# Substitutions in a nanobody against (R)-2-hydroxyglutarate dehydrogenase

The target was (R)-2-hydroxyglutarate dehydrogenase (hgdH) from Acidaminococcus fermentans.

Target sequence: MKVLCYGVRDVELPIFEACNKEFGYDIKCVPDYLNTKETAEMAAGFDAVILRGNCFANKQNLDIYKKLGVKYILTRTAGTDHIDKEYAKELGFPMAFVPRYSPNAIAELAVTQAMMLLRHTAYTTSRTAKKNFKVDAFMFSKEVRNCTVGVVGLGRIGRVAAQIFHGMGATVIGEDVFEIKGIEDYCTQVSLDEVLEKSDIITIHAPYIKENGAVVTRDFLKKMKDGAILVNCARGQLVDTEAVIEAVESGKLGGYGCDVLDGEASVFGKDLEGQKLENPLFEKLVDLYPRVLITPHLGSYTDEAVKNMVEVSYQNLKDLAETGDCPNKIK

Starting nanobody, numbered sequentially along the chain: QVQLQESGGGLVQPGSSLRLSCAASGFTFSSYAMAWVRQAPGKGPEWVSSISYSGSTTYYATSVKGRFSISRDNPSKTLYLQMNSLRPEDSAVYYCARTIWVDSGKTYDYRGQGTQVTVSS

Here is the predicted structure of the unmutated complex.
């Protein structure tokens, strides 16, 4: 079976090859994304494709895939909005995704950003990079063991974040719409209002539900403790960006860390050094460094996350090809 | 007792310059990062600029970058804001603040009455 893998970076190639030893596919990895007719036509002679989130399986590209004889559409992502699922089903494409690949990778990045903000390491190291070793009051820090950490969303990722902060000695509280069992050793489940009122650090791990809109609103921020830290490594749409900028600027937030932005496709993955950003809110966020930390959607850019994405995608393809079904089928 | 006293505001035309001062007393001025924050009528506080304790590192809101310059003189315990190319949107009460630790993290400690800047044609 011939498999075309899009959006593969050089550092990921050994992982694609190593994972394939158990499956024996004829794989071709390309750095290109599925985003033009030309990149869709790369699938000529292939039985299956493995997409990423910046690949667009729209009607045009799906028509090309059907004409080329592509049979299976896999995506190594938890999100599937980049695929026109209705049209793909109409054309008869079986599809599968990777619902989870490393909760630890994303939780670790959130913890890292929180700790960098708490201990002022971006501020301090940016100064020492310029040979300034003076210590000032802006560097004075609260130890995490004296903090309450609030986790909004207690799914797989949120529970790992809670475990890590607990292991560091923090008091950990969390909120979820469901009662979460089995967390009592490392997290006290409370209401959202109690998270807002008590937390020195809040980390967001909730799903984005379009009907609910943003979770982090001006009202959410108003209820937070003065000088608290907020981190969002979940979905950009969970946060009202303008509200967060205002809160950082006023000092209501002591710091903001994120790995996602609403509208991030306009900047992430691009080298825009020396250029003014088109989105004025993103320009303001960048200007607030080091009180605002932005990583460009790196949450799953780890050895374990890539390994799991690739292994699950290869298994999904095997299951679809052998039985017509798989546990991770896009329905 | 910690005191911060702002001065140097006034009524000016668009394109004018003003220099704000903040006299500090009652604490070790050279140990604190300092900020300017402004508040227009009916709006919340807006951070304008920050400066490290030594004066070596400065930060600016996007709306003022390139027009405003923050500085400090540690011997005289004075914080400054040089405001050039003033616009009507800059009209506000300007507050001097020190960066302090509270239970939930860092925040701005406002102690003065502020100084009014009004930019009108």
């Amino acid at each position: 079976m011939k498999v075309l893998c899009y959006g593969v970076r050089d550092v990921e190639l050994p992982i694609f090859e190593a994972c394939n030893k158990e499956f024996g596919y004829d794989i071709k990895c390309v750095p290109d994304y599925l985003n033009t007719k030309e990149t869709a036509e790369m699938a000529a002679g292939f039985d299956a494709v493995i997409l990423r989130g910046n690949c667009f399986a729209n009607k045009q590209n799906l028509d090309i895939y059907k004409k080329l004889g592509v049979k299976y559409i896999l995506t190594r992502t938890a999100g599937t909005d980049h695929i026109d699922k209705e049209y793909a089903k109409e054309l008869g494409f079986p599809m599968a995704f990777v619902p989870r690949y490393s909760p630890n990778a994303i939780a670790e990045l959130a913890v890292t950003q929180a700790m960098m903000l708490l201990r002022h390491t971006a501020y301090t190291t940016s100064r020492t990079a310029k040979k300034n070793f003076k210590v000032d009051a802006f560097m004075f820090s609260k130890e995490v063991r004296n903090c309450t950490v609030g986790v909004v969303g207690l799914g797989r990722i949120g529970r790992v974040a809670a475990q890590i902060f607990h292991g560091m000695g923090a008091t950990v509280i969390g909120e979820d719409v469901f009662e979460i069992k089995g967390i009592e050793d490392y997290c006290t489940q409370v209401s959202l209002d109690e998270v807002l009122e008590k937390s020195d650090i809040i980390t967001i791990h909730a799903p984005y539900i379009k009907e609910n809109g943003a979770v982090v609103t001006r009202d959410f921020l108003k209820k937070m403790k003065d000088g608290a830290i907020l981190v969002n490594c979940a979905r950009g749409q969970l946060v009202d960006t303008e509200a967060v900028i205002e809160a950082v600027e006023s000092g209501k937030l002591g710091g903001y860390g994120c790995d996602v932005l609403d509208g991030e496709a306009s900047v992430f993955g691009k080298d825009l050094e020396g250029q003014k950003l088109e989105n004025p809110l993103f320009e303001k966020l960048v200007d607030l460094y080091p009180r605002v930390l932005i990583t460009p959607h790196l949450g799953s850019y780890t050895d374990e996350a890539v390994k799991n994405m690739v292994e699950v995608s290869y298994q999904n393809l095997k299951d679809l090809a052998e039985t017509g079904d798989c546990p991770n089928k896009i329905k | 007792q910690v005191q911060l006293q702002e001065s140097g505001g006034g009524l000016v035309q668009p394109g004018s310059s003003l220099r704000l001062s903040c006299a500090a007393s009652g604490f070790t001025f050279s140990s604190y990062a300092m900020a300017w924050v402004r508040q227009a009528p009916g709006k919340g506080p807006e951070w304008v600029s920050s400066i490290s304790y030594s004066g070596s590192t400065t930060y600016y809101a996007t709306s003022v970058k390139g027009r405003f310059s923050i500085s400090r003189d540690n011997p005289s315990k004075t914080l400054y804001l040089q405001m050039n190319s003033l616009r009507p949107e800059d009209s506000a009460v300007y507050y001097c603040a020190r960066t302090i630790w509270v239970d939930s993290g860092k925040t701005y400690d406002y102690r003065g009455q502020g100084t009014q800047v009004t930019v009108s044609s």

All structures and outcomes here were predicted by computer, and none was measured in an experiment.

## Step 1: A35→H, W101→Y, K106→L

Combining A35→H in CDR1 with W101→Y and K106→L in CDR3 left predicted binding as poor as at the start. Neither nanobody could be placed reliably on the target, so there were no contacts to compare. The substitutions were dropped.

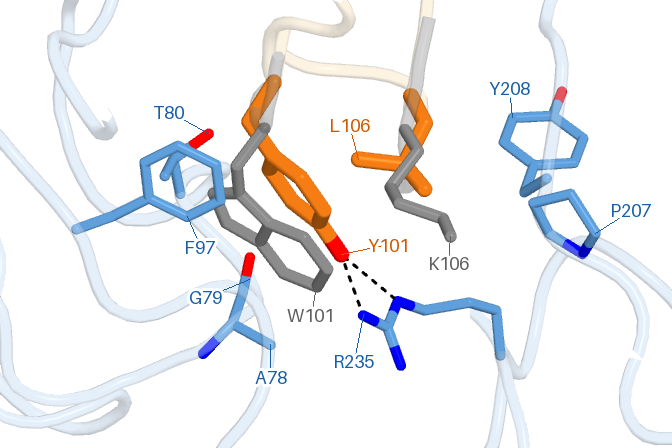
W101→Y and K106→L near target F97, P207 and Y208, with the old binder overlaid on the new pose, old side chains gray, new ones orange and target residues blue. Only one of the repeated predictions is pictured each time, with dashes for its possible hydrogen bonds; only those that persist from model to model count as bonds in the text.

## Step 2: S104→E

S104→E in CDR3 made no difference to the poor predicted affinity. With the added negative charge, the binding mode was still uncertain, and the starting design stayed.

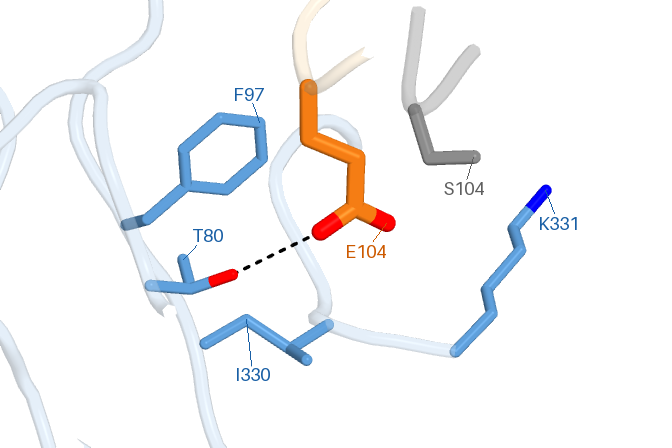
S104→E near target T80, F97 and K331, with the old binder overlaid on the new pose.

## Step 3: T57→R, R87→K, I100→V, K106→Y

A variant with T57→R in CDR2, R87→K in the framework, and I100→V and K106→Y in CDR3 was expected to bind as poorly as the starting design. It yielded no trustworthy interface and was set aside.

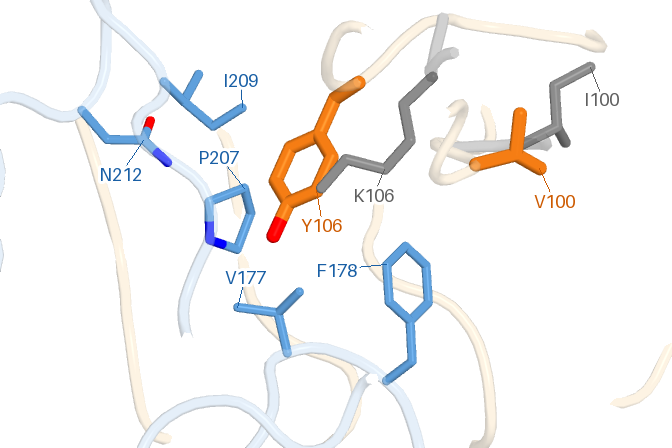
K106→Y and I100→V near target V177, F178 and I209, with the old binder superimposed on the new pose.

## Step 4: Y59→W, T99→L

Predicted affinity stayed just as low with Y59→W in CDR2 and T99→L in CDR3. Both added hydrophobic bulk, but no dependable placement emerged, and the pair was discarded.

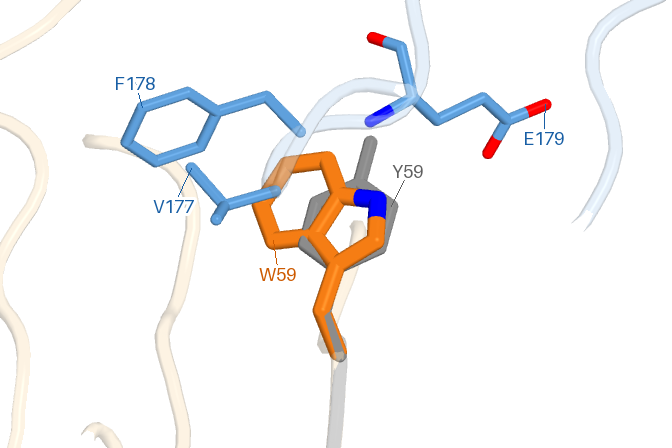
Y59→W near target V177, F178 and E179, with the old binder overlaid on the new pose.

## Step 5: A33→S, W101→R

A33→S in CDR1 with W101→R in CDR3 was neither superior nor inferior by the score. Both positions became more polar, while the nanobody's position remained unresolved. The starting sequence was still the best design so far.

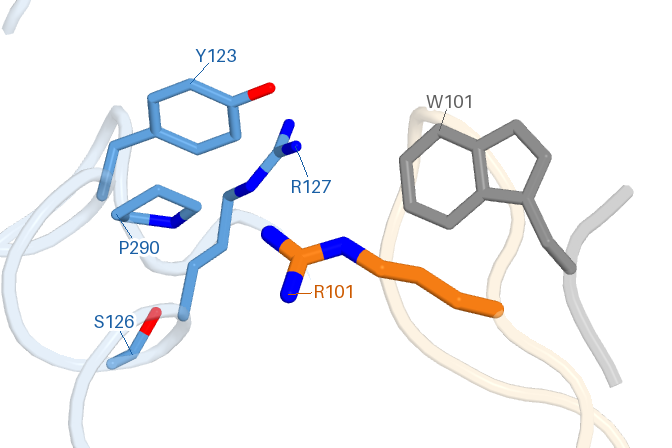
W101→R near target Y123, S126 and R127, with the old binder superimposed on the new pose.

## Step 6: T57→R, W101→R, K106→Y

With T57→R in CDR2 and W101→R and K106→Y in CDR3, the nanobody was predicted to bind far more tightly. It now had a well-defined place on the target. Binder R57 formed a salt bridge with E175 in a target strand and lay against L192 in a target helix. Binder R101 paired with target D176 and rested on target F178, while binder Y106 nestled against the target loop residues V177, F178, P207 and I209.

The chemistry appeared complementary, with arginines meeting carboxylates and an aromatic ring covering a hydrophobic patch. Yet each substitution had appeared without benefit in step 3 or 5, among different partners. They may have needed one another, and none could be credited alone. All three were carried forward.

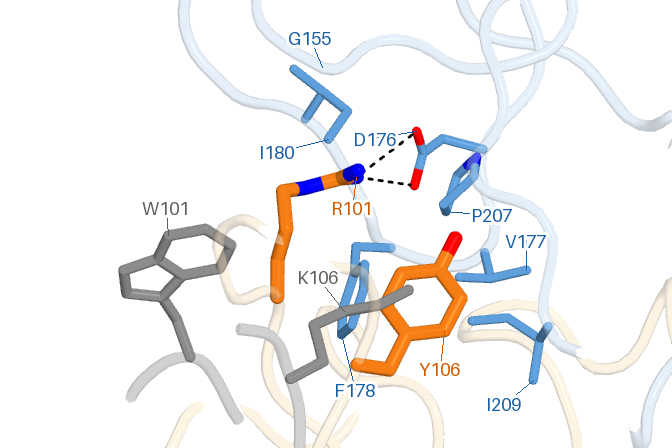
W101→R and K106→Y near target D176, V177, F178, P207 and I209, with the old binder overlaid on the new pose.

## Step 7: D103→K

D103→K in CDR3 was predicted to destabilize the complex greatly relative to the best design so far. The aspartate had touched target P99 and formed a salt bridge with target R100. Lysine still reached the proline but put a positive charge beside that arginine, and binder T99 lost contact with target F178. Replacing attraction with repulsion was the likely cause, and lysine was rejected.

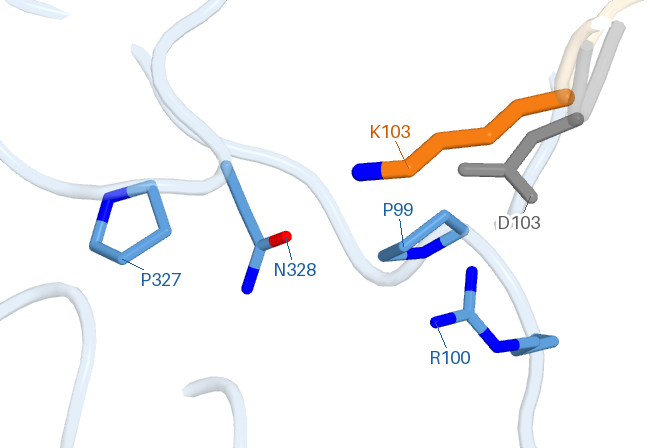
D103→K beside target P99 and R100.

## Step 8: T28→D

Predicted affinity was essentially unchanged by T28→D in CDR1. Threonine had made no consistent contact, whereas aspartate formed a salt bridge with target K181 but also sat near the negatively charged target E179. Binder S31 gained a contact with that glutamate too. Attraction and repulsion may have cancelled, and the variant was not adopted.

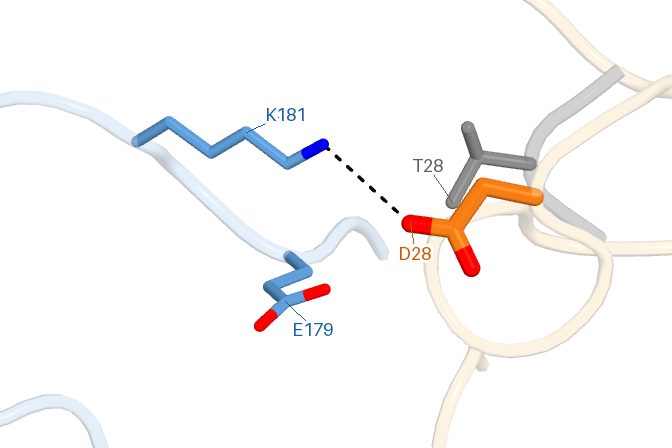
T28→D beside target E179 and K181.

## Step 9: Y59→W

Y59→W in CDR2, this time alone, gave a much higher predicted affinity and was kept. Tyrosine had leaned on target N212, and tryptophan held that contact while also reaching target V177. Elsewhere, binder R101 gained a contact with target G155.

The larger ring may have fitted this spot better than tyrosine did, though that did not establish a need for bulk. The same substitution had not helped alongside T99→L in step 4, perhaps because there was then no settled interface to improve.

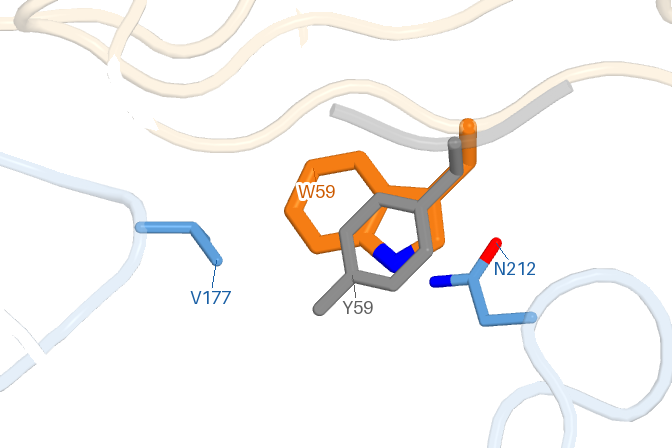
Y59→W beside target V177 and N212.

## Step 10: Y53→N, W59→F, Y106→L

The variant carrying Y53→N and W59→F in CDR2 and Y106→L in CDR3 was expected to be a far weaker binder. It could no longer be positioned reliably and was discarded.

Previously, binder Y53 had lain along target V177, F178 and E179, with a backbone-to-backbone hydrogen bond to V177. Binder W59 and Y106 had also touched that valine. Shrinking all three aromatic side chains plausibly undermined the packing around it, but their separate contributions were unknown.

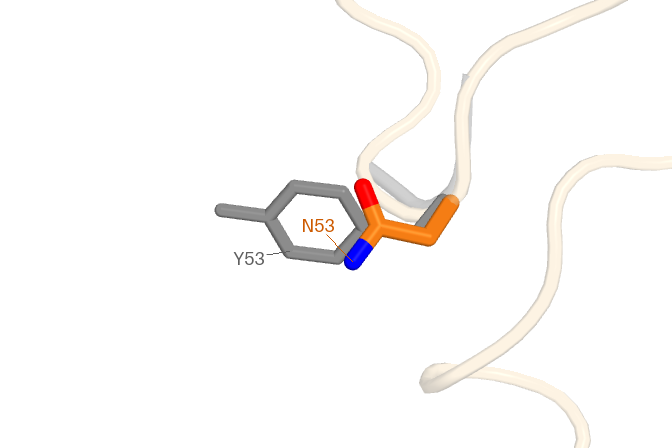
Y53→N with the old binder overlaid on the new pose and no target residue near enough to draw.

## Step 11: T28→D, S56→T, T99→M, D103→P, S104→E

Together, T28→D in CDR1, S56→T in CDR2, and T99→M, D103→P and S104→E in CDR3 were slightly superior by the score. Binder D28 again sat near target K181 and E179, and position 56 made no lasting contact before or after. Binder M99 touched target F178, as threonine had, and binder Y32 now joined it.

Binder P103 kept the contact with target P99 but gave up the aspartate's salt bridges to target R100 and R156. Binder E104 reached target A78 and G79, where serine had had no regular partner. The added packing may have offset the lost charge pairs, although no substitution was isolated. In this company, position 103 did not need an acid, suggesting that lysine's positive charge had mattered in step 7. All five were carried forward.

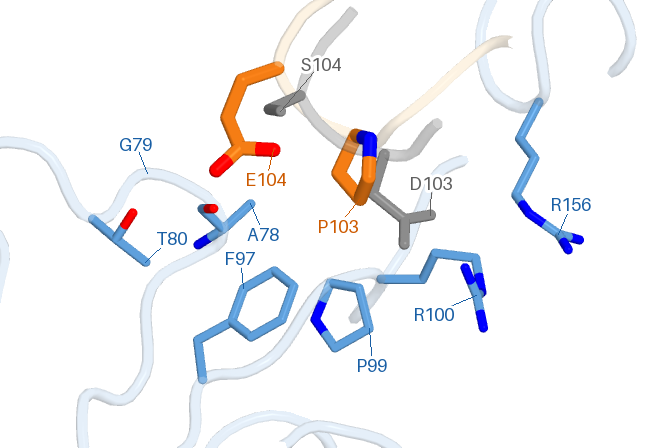
D103→P and S104→E near target A78, G79, P99, R100 and R156.

## Step 12: W59→S

After W59→S in CDR2, the nanobody was predicted to bind about as tightly as the best design so far. Serine replaced the ring's packing against target V177 and N212 with a hydrogen bond to N212. Binder T56 and R57 gained packing against target S191 and E175, respectively, while binder Y32 lost target F178 and binder R101 lost target G155.

The new interactions may have compensated for those lost. A large ring was evidently dispensable here, so size alone could not explain the preferences at position 59. Tryptophan was retained.

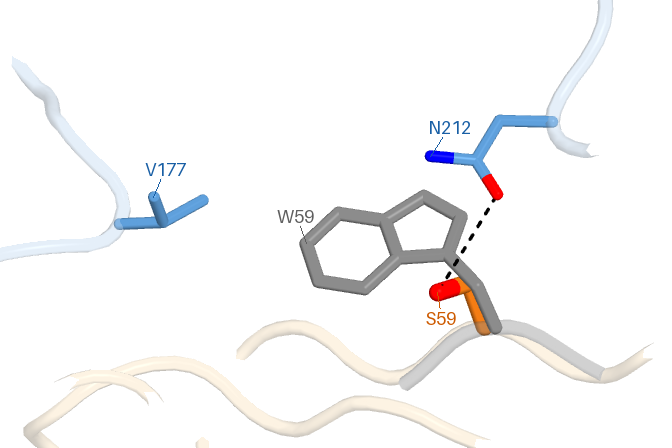
W59→S beside target V177 and N212.

## Step 13: V102→T, T107→E

V102→T and T107→E in CDR3 left the predicted stability of the complex about the same. Neither residue at position 102 engaged the target consistently. Binder E107 made a new salt bridge with target K331, and binder E104 gained hydrogen bonds and packing with target T80. These brought no clear benefit, possibly because polar groups must shed water to pair up. Neither substitution was kept.

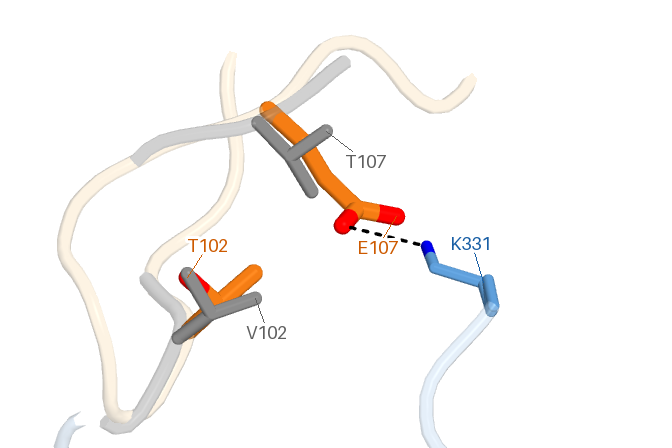
T107→E and V102→T, shown with target K331.

## Step 14: A33→M, Y53→F

Little change in predicted affinity followed A33→M in CDR1 and Y53→F in CDR2. Methionine touched target V177 and F178, as alanine had. Phenylalanine preserved tyrosine's backbone hydrogen bond and its packing against target V177, F178, E179 and Q189, suggesting that the hydroxyl contributed little.

Binder R57 gained packing against target E175, but binder M99 and R101 lost target F178, and R101 also lost target G155. With no net gain, the pair was dropped.

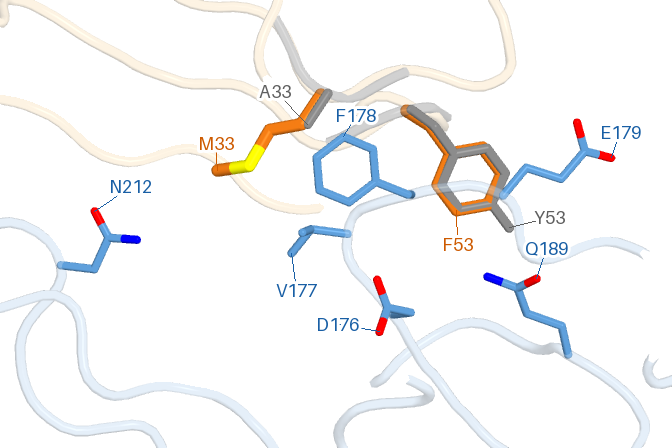
Y53→F and A33→M near target V177, F178, E179 and Q189.

## The resulting design

The best design overall came from step 11 and was predicted to bind far more tightly than the start, with a confidently modelled interface. It carried T28→D, S56→T, T57→R, Y59→W, T99→M, W101→R, D103→P, S104→E and K106→Y.

Final sequence: QVQLQESGGGLVQPGSSLRLSCAASGFDFSSYAMAWVRQAPGKGPEWVSSISYSGTRTWYATSVKGRFSISRDNPSKTLYLQMNSLRPEDSAVYYCARMIRVPEGYTYDYRGQGTQVTVSS

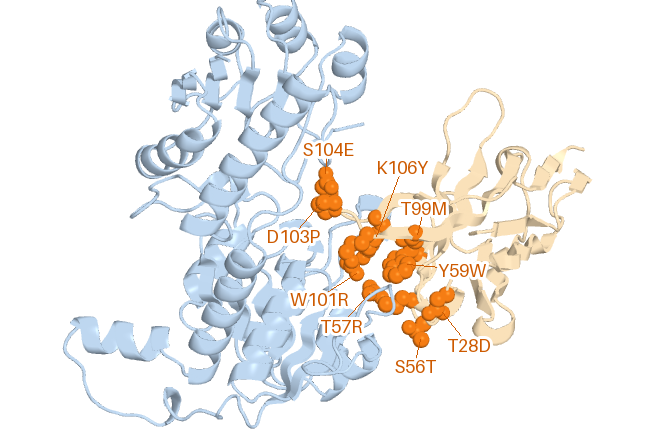
The whole final complex, with the target pale blue, the binder pale orange and side chains that differ from the start as orange spheres.

## What this target wants from a binder

The predictions favored hydrophobic cover over target V177 and F178, flanked by positive charges facing target E175 and D176. Binder R57, R101 and Y106 established that arrangement as a set, and binder Y32, A33, Y53, W59 and M99 shared in the packing.

Binder position 53 accepted either tyrosine or phenylalanine with its backbone hydrogen bond intact. At position 59, tryptophan was strongly favored over tyrosine, although a hydrogen-bonding serine did about as well in a later design. Extra salt bridges from binder positions 28 and 107 offered no clear predicted gain.

The predictions argued against placing a positive charge at binder position 103, next to target R100, and against shrinking the binder's aromatic side chains at 53, 59 and 106 together.